Mutational analysis of a nanobody modelled against a DUF6471 domain

A tyrosine in the N-terminal loop of the target lay beside a largely hydrophobic helical surface, and together they formed the site examined here. The target was a DUF6471 domain-containing protein from Sphingomonadales, and the binder was a nanobody. Nothing was tested at the bench: all structures and effects on binding were computed.

Target sequence: MPVSYQMPSDRREWQHFVRAYLKAIMLLRGFTYQTLSEALSSKLGVEMHADQLRKLIHRGAFKAEFLLQCAVAMGIESLDMPRFESLTERGKR

Starting nanobody: QVQLQESGGGLVQPGGSLRLSCAASGTVSFFFAAGWYRQAPGKERELVASIFFSGIIEYAESVEGRFTISRDNVKNTLYLQMNSLKPEDTAMYYCRDEVDDSWGQGTQVTVSS

Folding the sequences together gives this model.
């Protein structure tokens, strides 16, 4: 039963959105910043200390390749897209 | 900053039911990952149920089959339906924004014979 979200309207809102998205995936898969750091290193050779990961993810300005690296490190084969409010609802306004 | 307000607690007899509500100030993060926790006197706070943006739901074994977590997208409200309540369910119940690590003030549930 996915939640519909209001569409982010500027860079800061998009940054908050992607932070929340990646953090929620980590929680769902049972990863902490420490275990994600270990998985990035062991599976991908990406060296990033847990504190660096926390700061990068918190800022929400990471690149798409970083998101995919995290997904691969967490063993994820597909990413669920959050559902946004209908564009038809905007059109009625 | 997320603000969370629980309600719906009270005194109930064993076997009874309660529905807890958690009203959230409009925030993107709350409904990515949210949960209900409880803390009984003298015990550590424990996870009761969590719900994720994908619709995945997780329950503590002690409440599975009796409690149901849900949410209302329009009202930005998280719910916990608690059925077949037992004295061991007596606790302060908290909602939590798992992404933001924000907590409500709690609502007391007391189950006594």
């Amino acid at each position: 039963m996915p939640v519909s979200y209001q569409m982010p309207s500027d860079r800061r809102e998009w940054q908050h959105f992607v932070r929340a998205y990646l953090k929620a995936i980590m929680l769902l898969r049972g990863f902490t910043y420490q275990t994600l750091s270990e998985a990035l290193s062991s599976k991908l050779g990406v060296e990033m200390h847990a504190d660096q990961l926390r700061k990068l993810i918190h800022r929400g300005a990471f690149k798409a390749e970083f998101l995919l690296q995290c997904a691969v490190a967490m063993g994820i084969e597909s990413l669920d897209m959050p559902r946004f409010e209908s564009l038809t609802e905007r059109g009625k306004r | 900053q997320v603000q969370l307000q629980e309600s719906g607690g009270g005194l109930v007899q064993p076997g009874g039911s309660l529905r807890l509500s958690c009203a959230a100030s409009g925030t993107v993060s709350f409904f990515f990952a949210a949960g209900w926790y409880r803390q009984a006197p003298g015990k550590e706070r424990e996870l009761v149920a969590s719900i994720f943006f994908s619709g995945i739901i997780e329950y503590a074994e002690s409440v599975e089959g009796r409690f149901t977590i849900s949410r209302d997208n329009v009202k930005n409200t998280l719910y916990l339906q608690m059925n077949s309540l037992k004295p061991e369910d007596t606790a302060m119940y908290y909602c939590r924004d798992e992404v933001d690590d924000s907590w409500g003030q709690g609502t007391q549930v007391t189950v006594s014979s």

Residues were numbered sequentially along each chain, without an antibody numbering scheme, and all mutations were in the binder. Initially, its CDR1 residues Phe31 and Phe32 lay against target Tyr5, with Phe32 extending onto the helical surface. In CDR2, Phe52 and Ile56 met target Leu28, and Phe53 spanned target Tyr21, Ala24, Ile25, Asp80 and Pro82. CDR3 contributed Val99, which rested on target Ala20, Lys23 and Ala24.

The first step combined S54N and E58K in CDR2, where Ser54 lay against target Asp80 and Glu58 grazed target Leu28. Carrying both, the binder was predicted to be much stronger than the starting design, and it became the best design so far. Asn54 formed a hydrogen bond to Asp80, and Lys58 formed one to the Leu28 backbone. Both new side chains are longer hydrogen-bond donors that may have suited these acceptors, but their contributions were not separated.

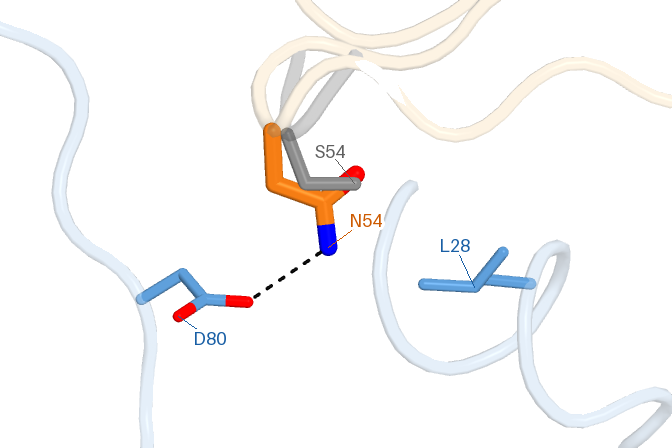
S54N near target Leu28 and Asp80, with the old side chain gray, the new one orange and target residues blue. The close-ups each come from a single predicted structure, whose polar contacts are dashed; the text counts only contacts that most of the models share.

Step 2 introduced S29Y and F31A in CDR1. Ser29 had only brushed target Ala20, and Phe31 by now had no stable contact. In this variant, modelled recognition of the target was about equal to that of the best design so far, which was retained. Tyr29 lay against target Tyr5, His16, Phe17 and Ala20, and the Ala31 backbone hydrogen-bonded to Tyr5. The binder also shifted, gaining contacts elsewhere but losing the packing of Val99 on target Lys23, so the changes may have offset each other.

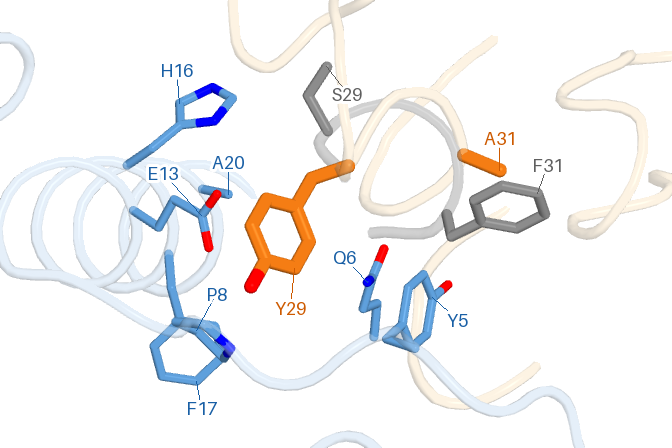
S29Y and F31A with target Tyr5, His16, Phe17 and Ala20.

Step 3 paired F31N with F32I, removing a ring that covered target Phe17, Ala20, Tyr21, Ala24 and Pro82. Predicted binding suffered severely, and the pair was dropped. Ile32 reached only target Tyr5, Phe17 and Ala20. Asn31 made a backbone hydrogen bond to Tyr5, and binder Asp101 gained a salt bridge to target Lys23. Reduced hydrophobic coverage may have contributed, but neither mutation could be singled out.

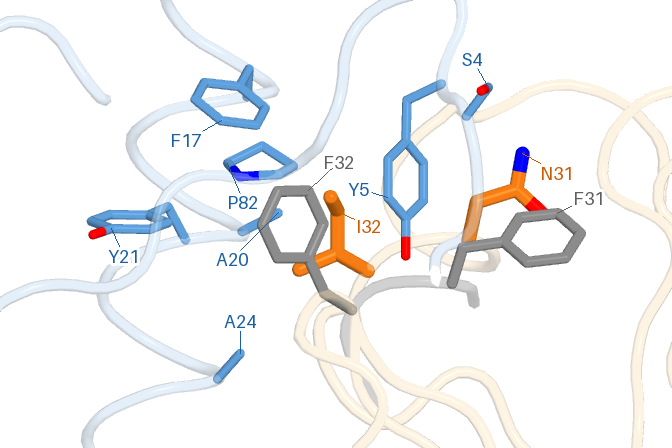
F31N and F32I with target Tyr5, Phe17, Ala20, Tyr21, Ala24 and Pro82.

Step 4 replaced the same Phe32 ring alone, through F32H. The computed affinity fell relative to the best design so far. His32 touched target Tyr5, Phe17 and Ala20 but not Tyr21, Ala24 or Pro82. The polar imidazole was probably a poorer match for this nonpolar patch.

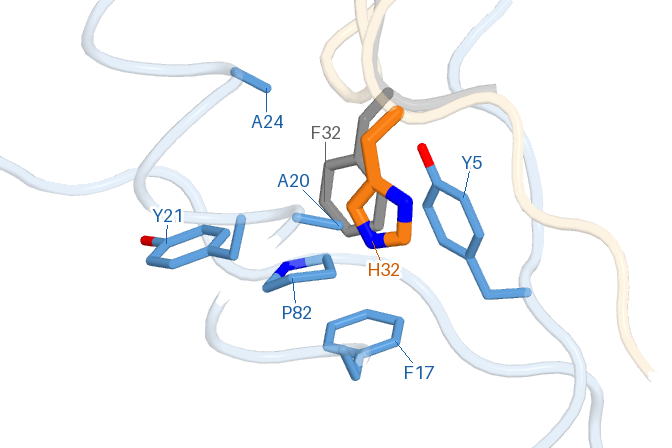
F32H with target Tyr5, Phe17, Ala20 and Tyr21.

Step 5 made F52G, removing the CDR2 side chain that rested on target Leu27 and Leu28. Predicted binding deteriorated sharply, and no reliable placement of the binder emerged. Glycine offers nothing to cover the leucines and may also have loosened the loop.

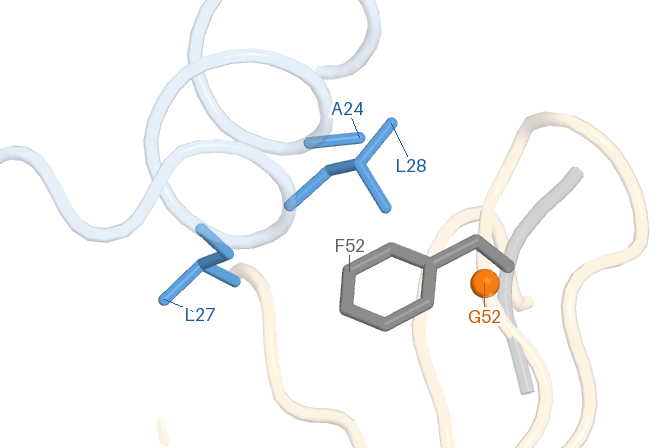
F52G with target Ala24, Leu27 and Leu28.

Step 6 applied F32V to the CDR1 ring covering target Phe17, Ala20 and their neighbours. Against the best design so far, it was predicted to leave binding essentially unchanged, and it was not adopted. Val32 kept only the Phe17 and Ala20 contacts. The rest of the phenylalanine footprint therefore seemed dispensable, suggesting that polarity, more than lost coverage, had penalized histidine.

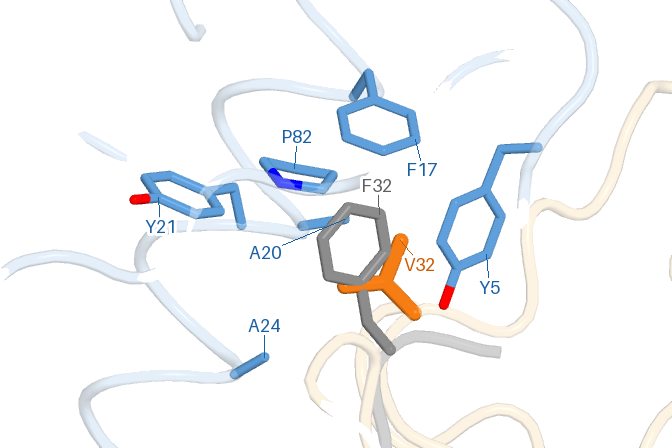
F32V with target Phe17, Ala20, Tyr21 and Ala24.

Step 7 tested F52L at the contact with target Leu27 and Leu28. With this mutation, the nanobody was probably a far weaker binder, and it could not be positioned with confidence. Hydrophobicity alone thus appeared insufficient here; the broad, flat ring may have mattered.

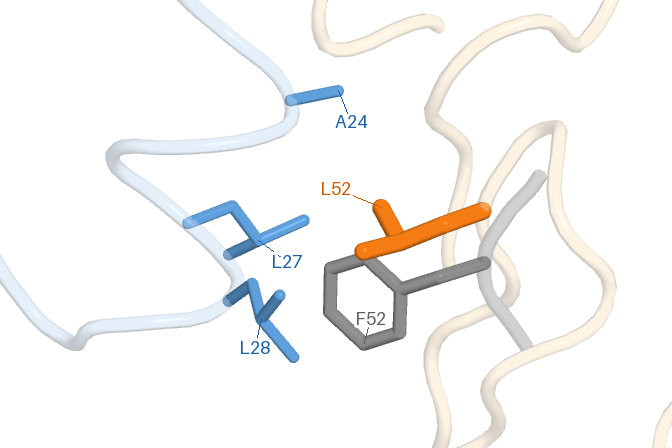
F52L with target Ala24, Leu27 and Leu28.

Step 8 introduced F32R where the binder faced target Phe17, Ala20 and Tyr21. Modelled recognition was much poorer than in the best design so far, and no dependable complex was obtained. A long, charged side chain was presumably costly to bury against these residues.

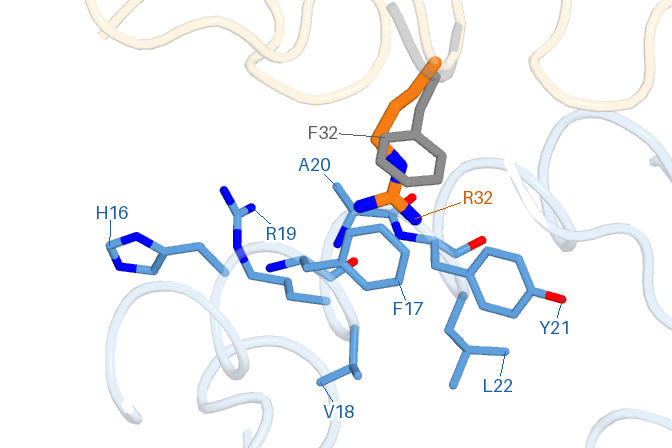
F32R, laid onto the earlier design's pose, with target Phe17, Arg19, Ala20 and Tyr21.

Step 9 combined F32W, at the same nonpolar patch, with N54Y, which replaced the hydrogen-bond partner of target Asp80. Binding was predicted to suffer, and the pair was set aside. Trp32 contacted target Tyr5, Phe17, Ala20 and Pro82, while Tyr54 lay on target Leu28 and Asp80 without the hydrogen bond. Binder Phe53 lost contact with Asp80 and Pro82. The added bulk may have disturbed the fit, despite new contacts from binder Asn73, Glu98 and Asp101.

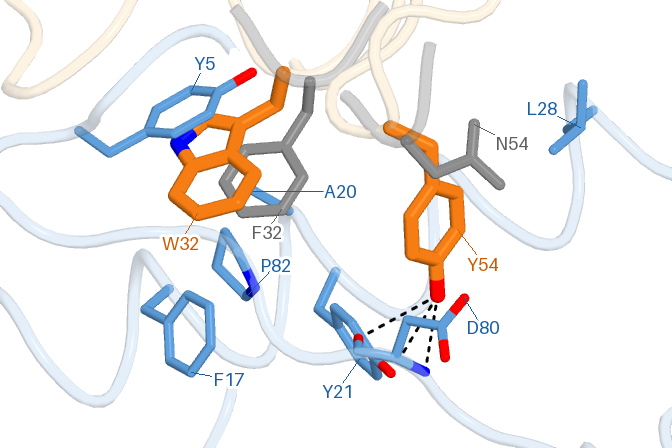
F32W and N54Y with target Tyr5, Phe17, Leu28, Asp80 and Pro82.

Step 10 coupled F32V, opposite target Phe17 and Ala20, with F53H. Phe53 had bridged helical Tyr21, Ala24 and Ile25 and loop residues Asp80 and Pro82 of the target. The expected affinity fell steeply. The binder shifted, and His53 kept the helical contacts and made a backbone hydrogen bond to target Tyr5, but left Asp80 and Pro82. Because F32V alone had been neutral, the likely cause was the more polar ring at position 53, alone or in combination with the valine.

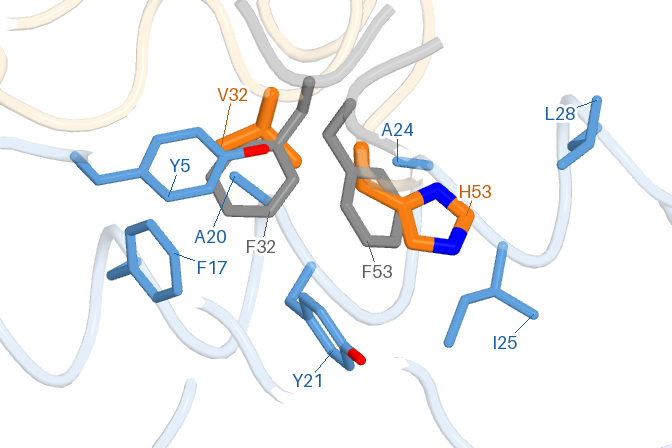
F32V and F53H with target Tyr5, Phe17, Tyr21, Ala24 and Ile25.

Step 11 made E98N in CDR3, where Glu98 had only grazed target Leu27. Predicted binding improved, and this variant became the best design so far. Asn98 made merely glancing contact with target Lys23 and Leu27. Removing a charge beside a leucine may have helped, but the contacts did not explain the gain.

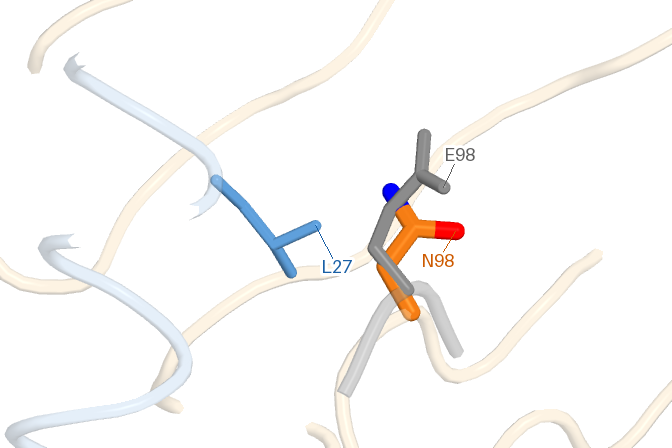
E98N with target Leu27.

Step 12 placed two tyrosines in CDR2, through F52Y at the contact with target Leu27 and Leu28 and N54Y at the hydrogen bond to target Asp80. Against the best design so far, the pair was predicted to make a far poorer binder. No credible binding arrangement was found, and this step alone could not assign the loss to either mutation.

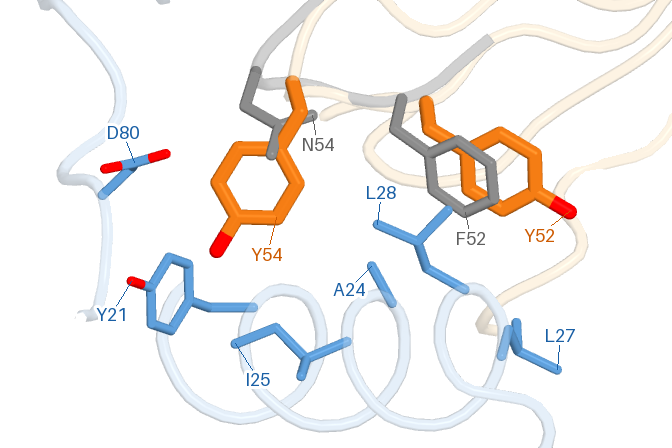
F52Y and N54Y with target Leu27, Leu28 and Asp80.

Step 13 changed the asparagine bonded to target Asp80 through N54R. Carrying this mutation, the binder was expected to be much weaker, although Arg54 stayed against Asp80 and formed a salt bridge with it. The contacts did not account for the loss. One possibility was that a compact amide fitted better than a long, flexible cation that is costly to desolvate.

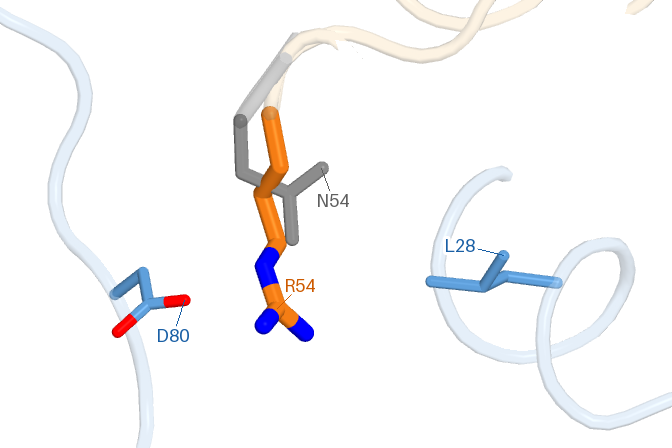
N54R with target Leu28 and Asp80.

Step 14 examined F52Y by itself, at the ring lying on target Leu27 and Leu28. Modelled recognition was about equal to that of the best design so far, so Phe52 was kept. Tyr52 preserved both contacts, consistent with a preference for an aromatic ring. The loss in step 12 therefore probably arose from N54Y or from the two tyrosines together.

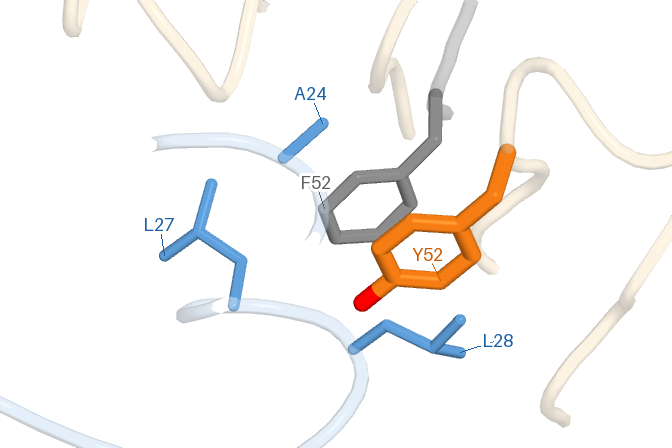
F52Y with target Ala24, Leu27 and Leu28.

Step 15 applied F32D to the ring facing target Phe17, Ala20 and Tyr21. Predicted binding suffered heavily, and the binder had no well-defined placement. Together with the arginine result, this suggested that the patch disfavored charge of either sign.

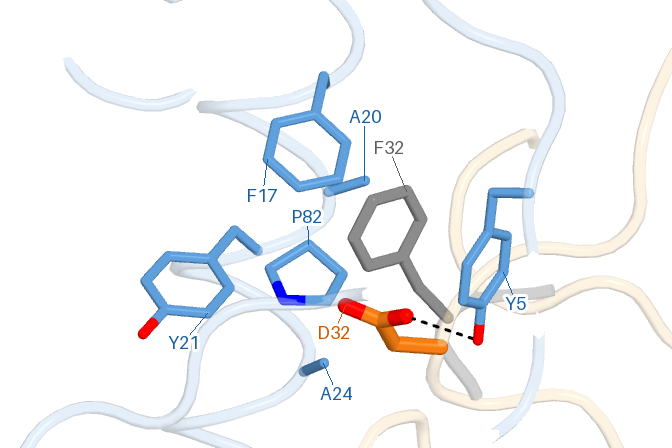
F32D with target Phe17, Ala20, Tyr21 and Ala24.

Step 16 joined S29T, at a marginal contact with target Ala20, to F53I, at the ring spanning target Tyr21, Ala24, Ile25, Asp80 and Pro82. The computed affinity dropped sharply, and no trustworthy pose remained. A branched aliphatic side chain may have been unable to fill the space of the ring, although an effect of S29T was not excluded.

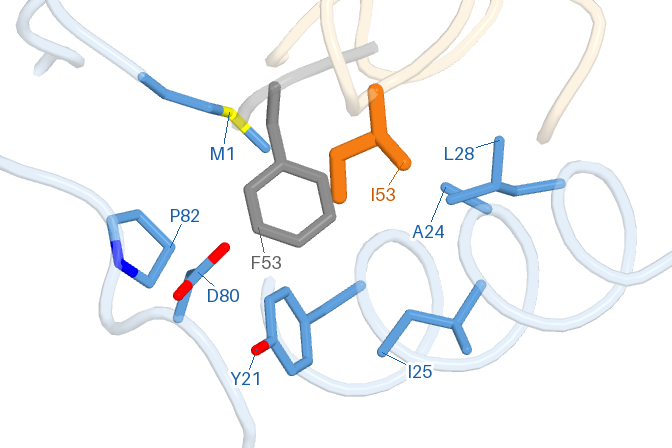
F53I with target Tyr21, Ala24, Ile25, Asp80 and Pro82.

Step 17 combined V28T in CDR1 with D101E in CDR3. Val28 had rested on target His16, and Asp101 had no persistent contact. Predicted binding improved, and both mutations were carried forward. Thr28 lay against target Tyr5, and Glu101 formed a salt bridge with target Lys23. The extra methylene of glutamate plausibly eased its reach to the lysine, but the gain could be credited only to the pair.

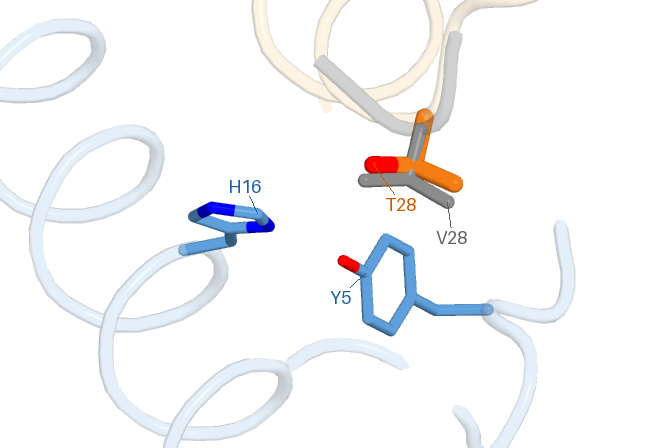
V28T with target Tyr5 and His16.

Step 18 introduced F52I and F53D, replacing the rings on the target's leucine pair and on its Tyr21, Ala24, Ile25, Asp80 and Pro82. Against the best design so far, they were predicted to leave a poorer binder and were not kept. The nanobody shifted, with Ile52 on target Ala24, Leu27 and Leu28, while Asp53 moved to target Tyr5 and formed a hydrogen bond between its backbone and that of target Val3. Binder Thr28 and Phe31 lost contacts with the N-terminal loop. Repositioning may have kept the carboxylate off the hydrophobic surface and softened the loss of both rings.

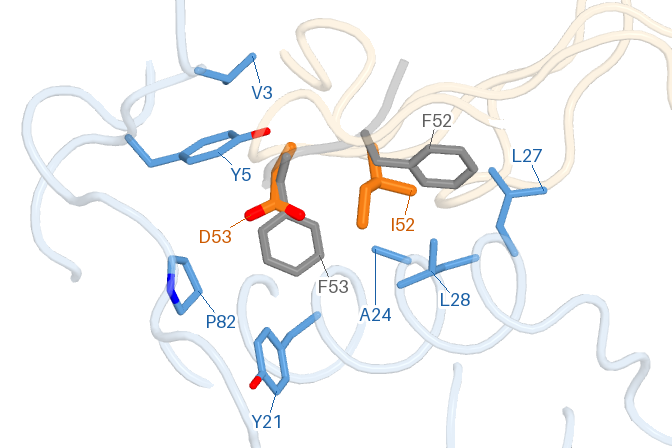
F52I and F53D with target Val3, Tyr5, Ala24, Leu27 and Leu28.

The best design overall was that of step 17, carrying V28T, S54N, E58K, E98N and D101E. It was predicted to bind far better than the starting nanobody, with moderate confidence in the modelled interface.

Final nanobody: QVQLQESGGGLVQPGGSLRLSCAASGTTSFFFAAGWYRQAPGKERELVASIFFNGIIKYAESVEGRFTISRDNVKNTLYLQMNSLKPEDTAMYYCRDNVDESWGQGTQVTVSS

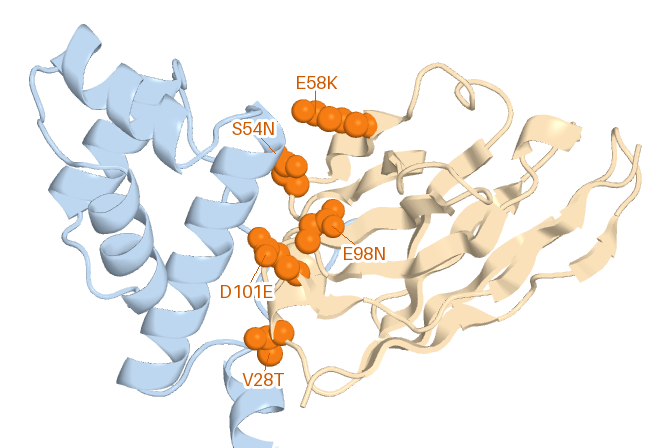
The final complex, with the target pale blue, the binder pale orange and side chains differing from the start as orange spheres.

The predictions favored a hydrophobic core with polar contacts around it. Binder position 52 was best served by phenylalanine or tyrosine over target Leu27 and Leu28. Position 53 favored phenylalanine across target Tyr21, Ala24, Ile25, Asp80 and Pro82, although it was changed only alongside other mutations. Position 32 suited phenylalanine or valine against target Phe17 and Ala20.

Around this core, the favored design placed Asn54 at target Asp80, Lys58 at the target's Leu28 backbone and Glu101 at target Lys23, with a neutral Asn98 nearby and Thr28 and Phe31 on the N-terminal loop. Of its mutations, only E98N showed a predicted benefit in isolation. The models argued against histidine or charge at position 32, loss of the aromatic ring at 52, replacement of Phe53, and arginine or probably tyrosine at 54, even where such changes created new contacts.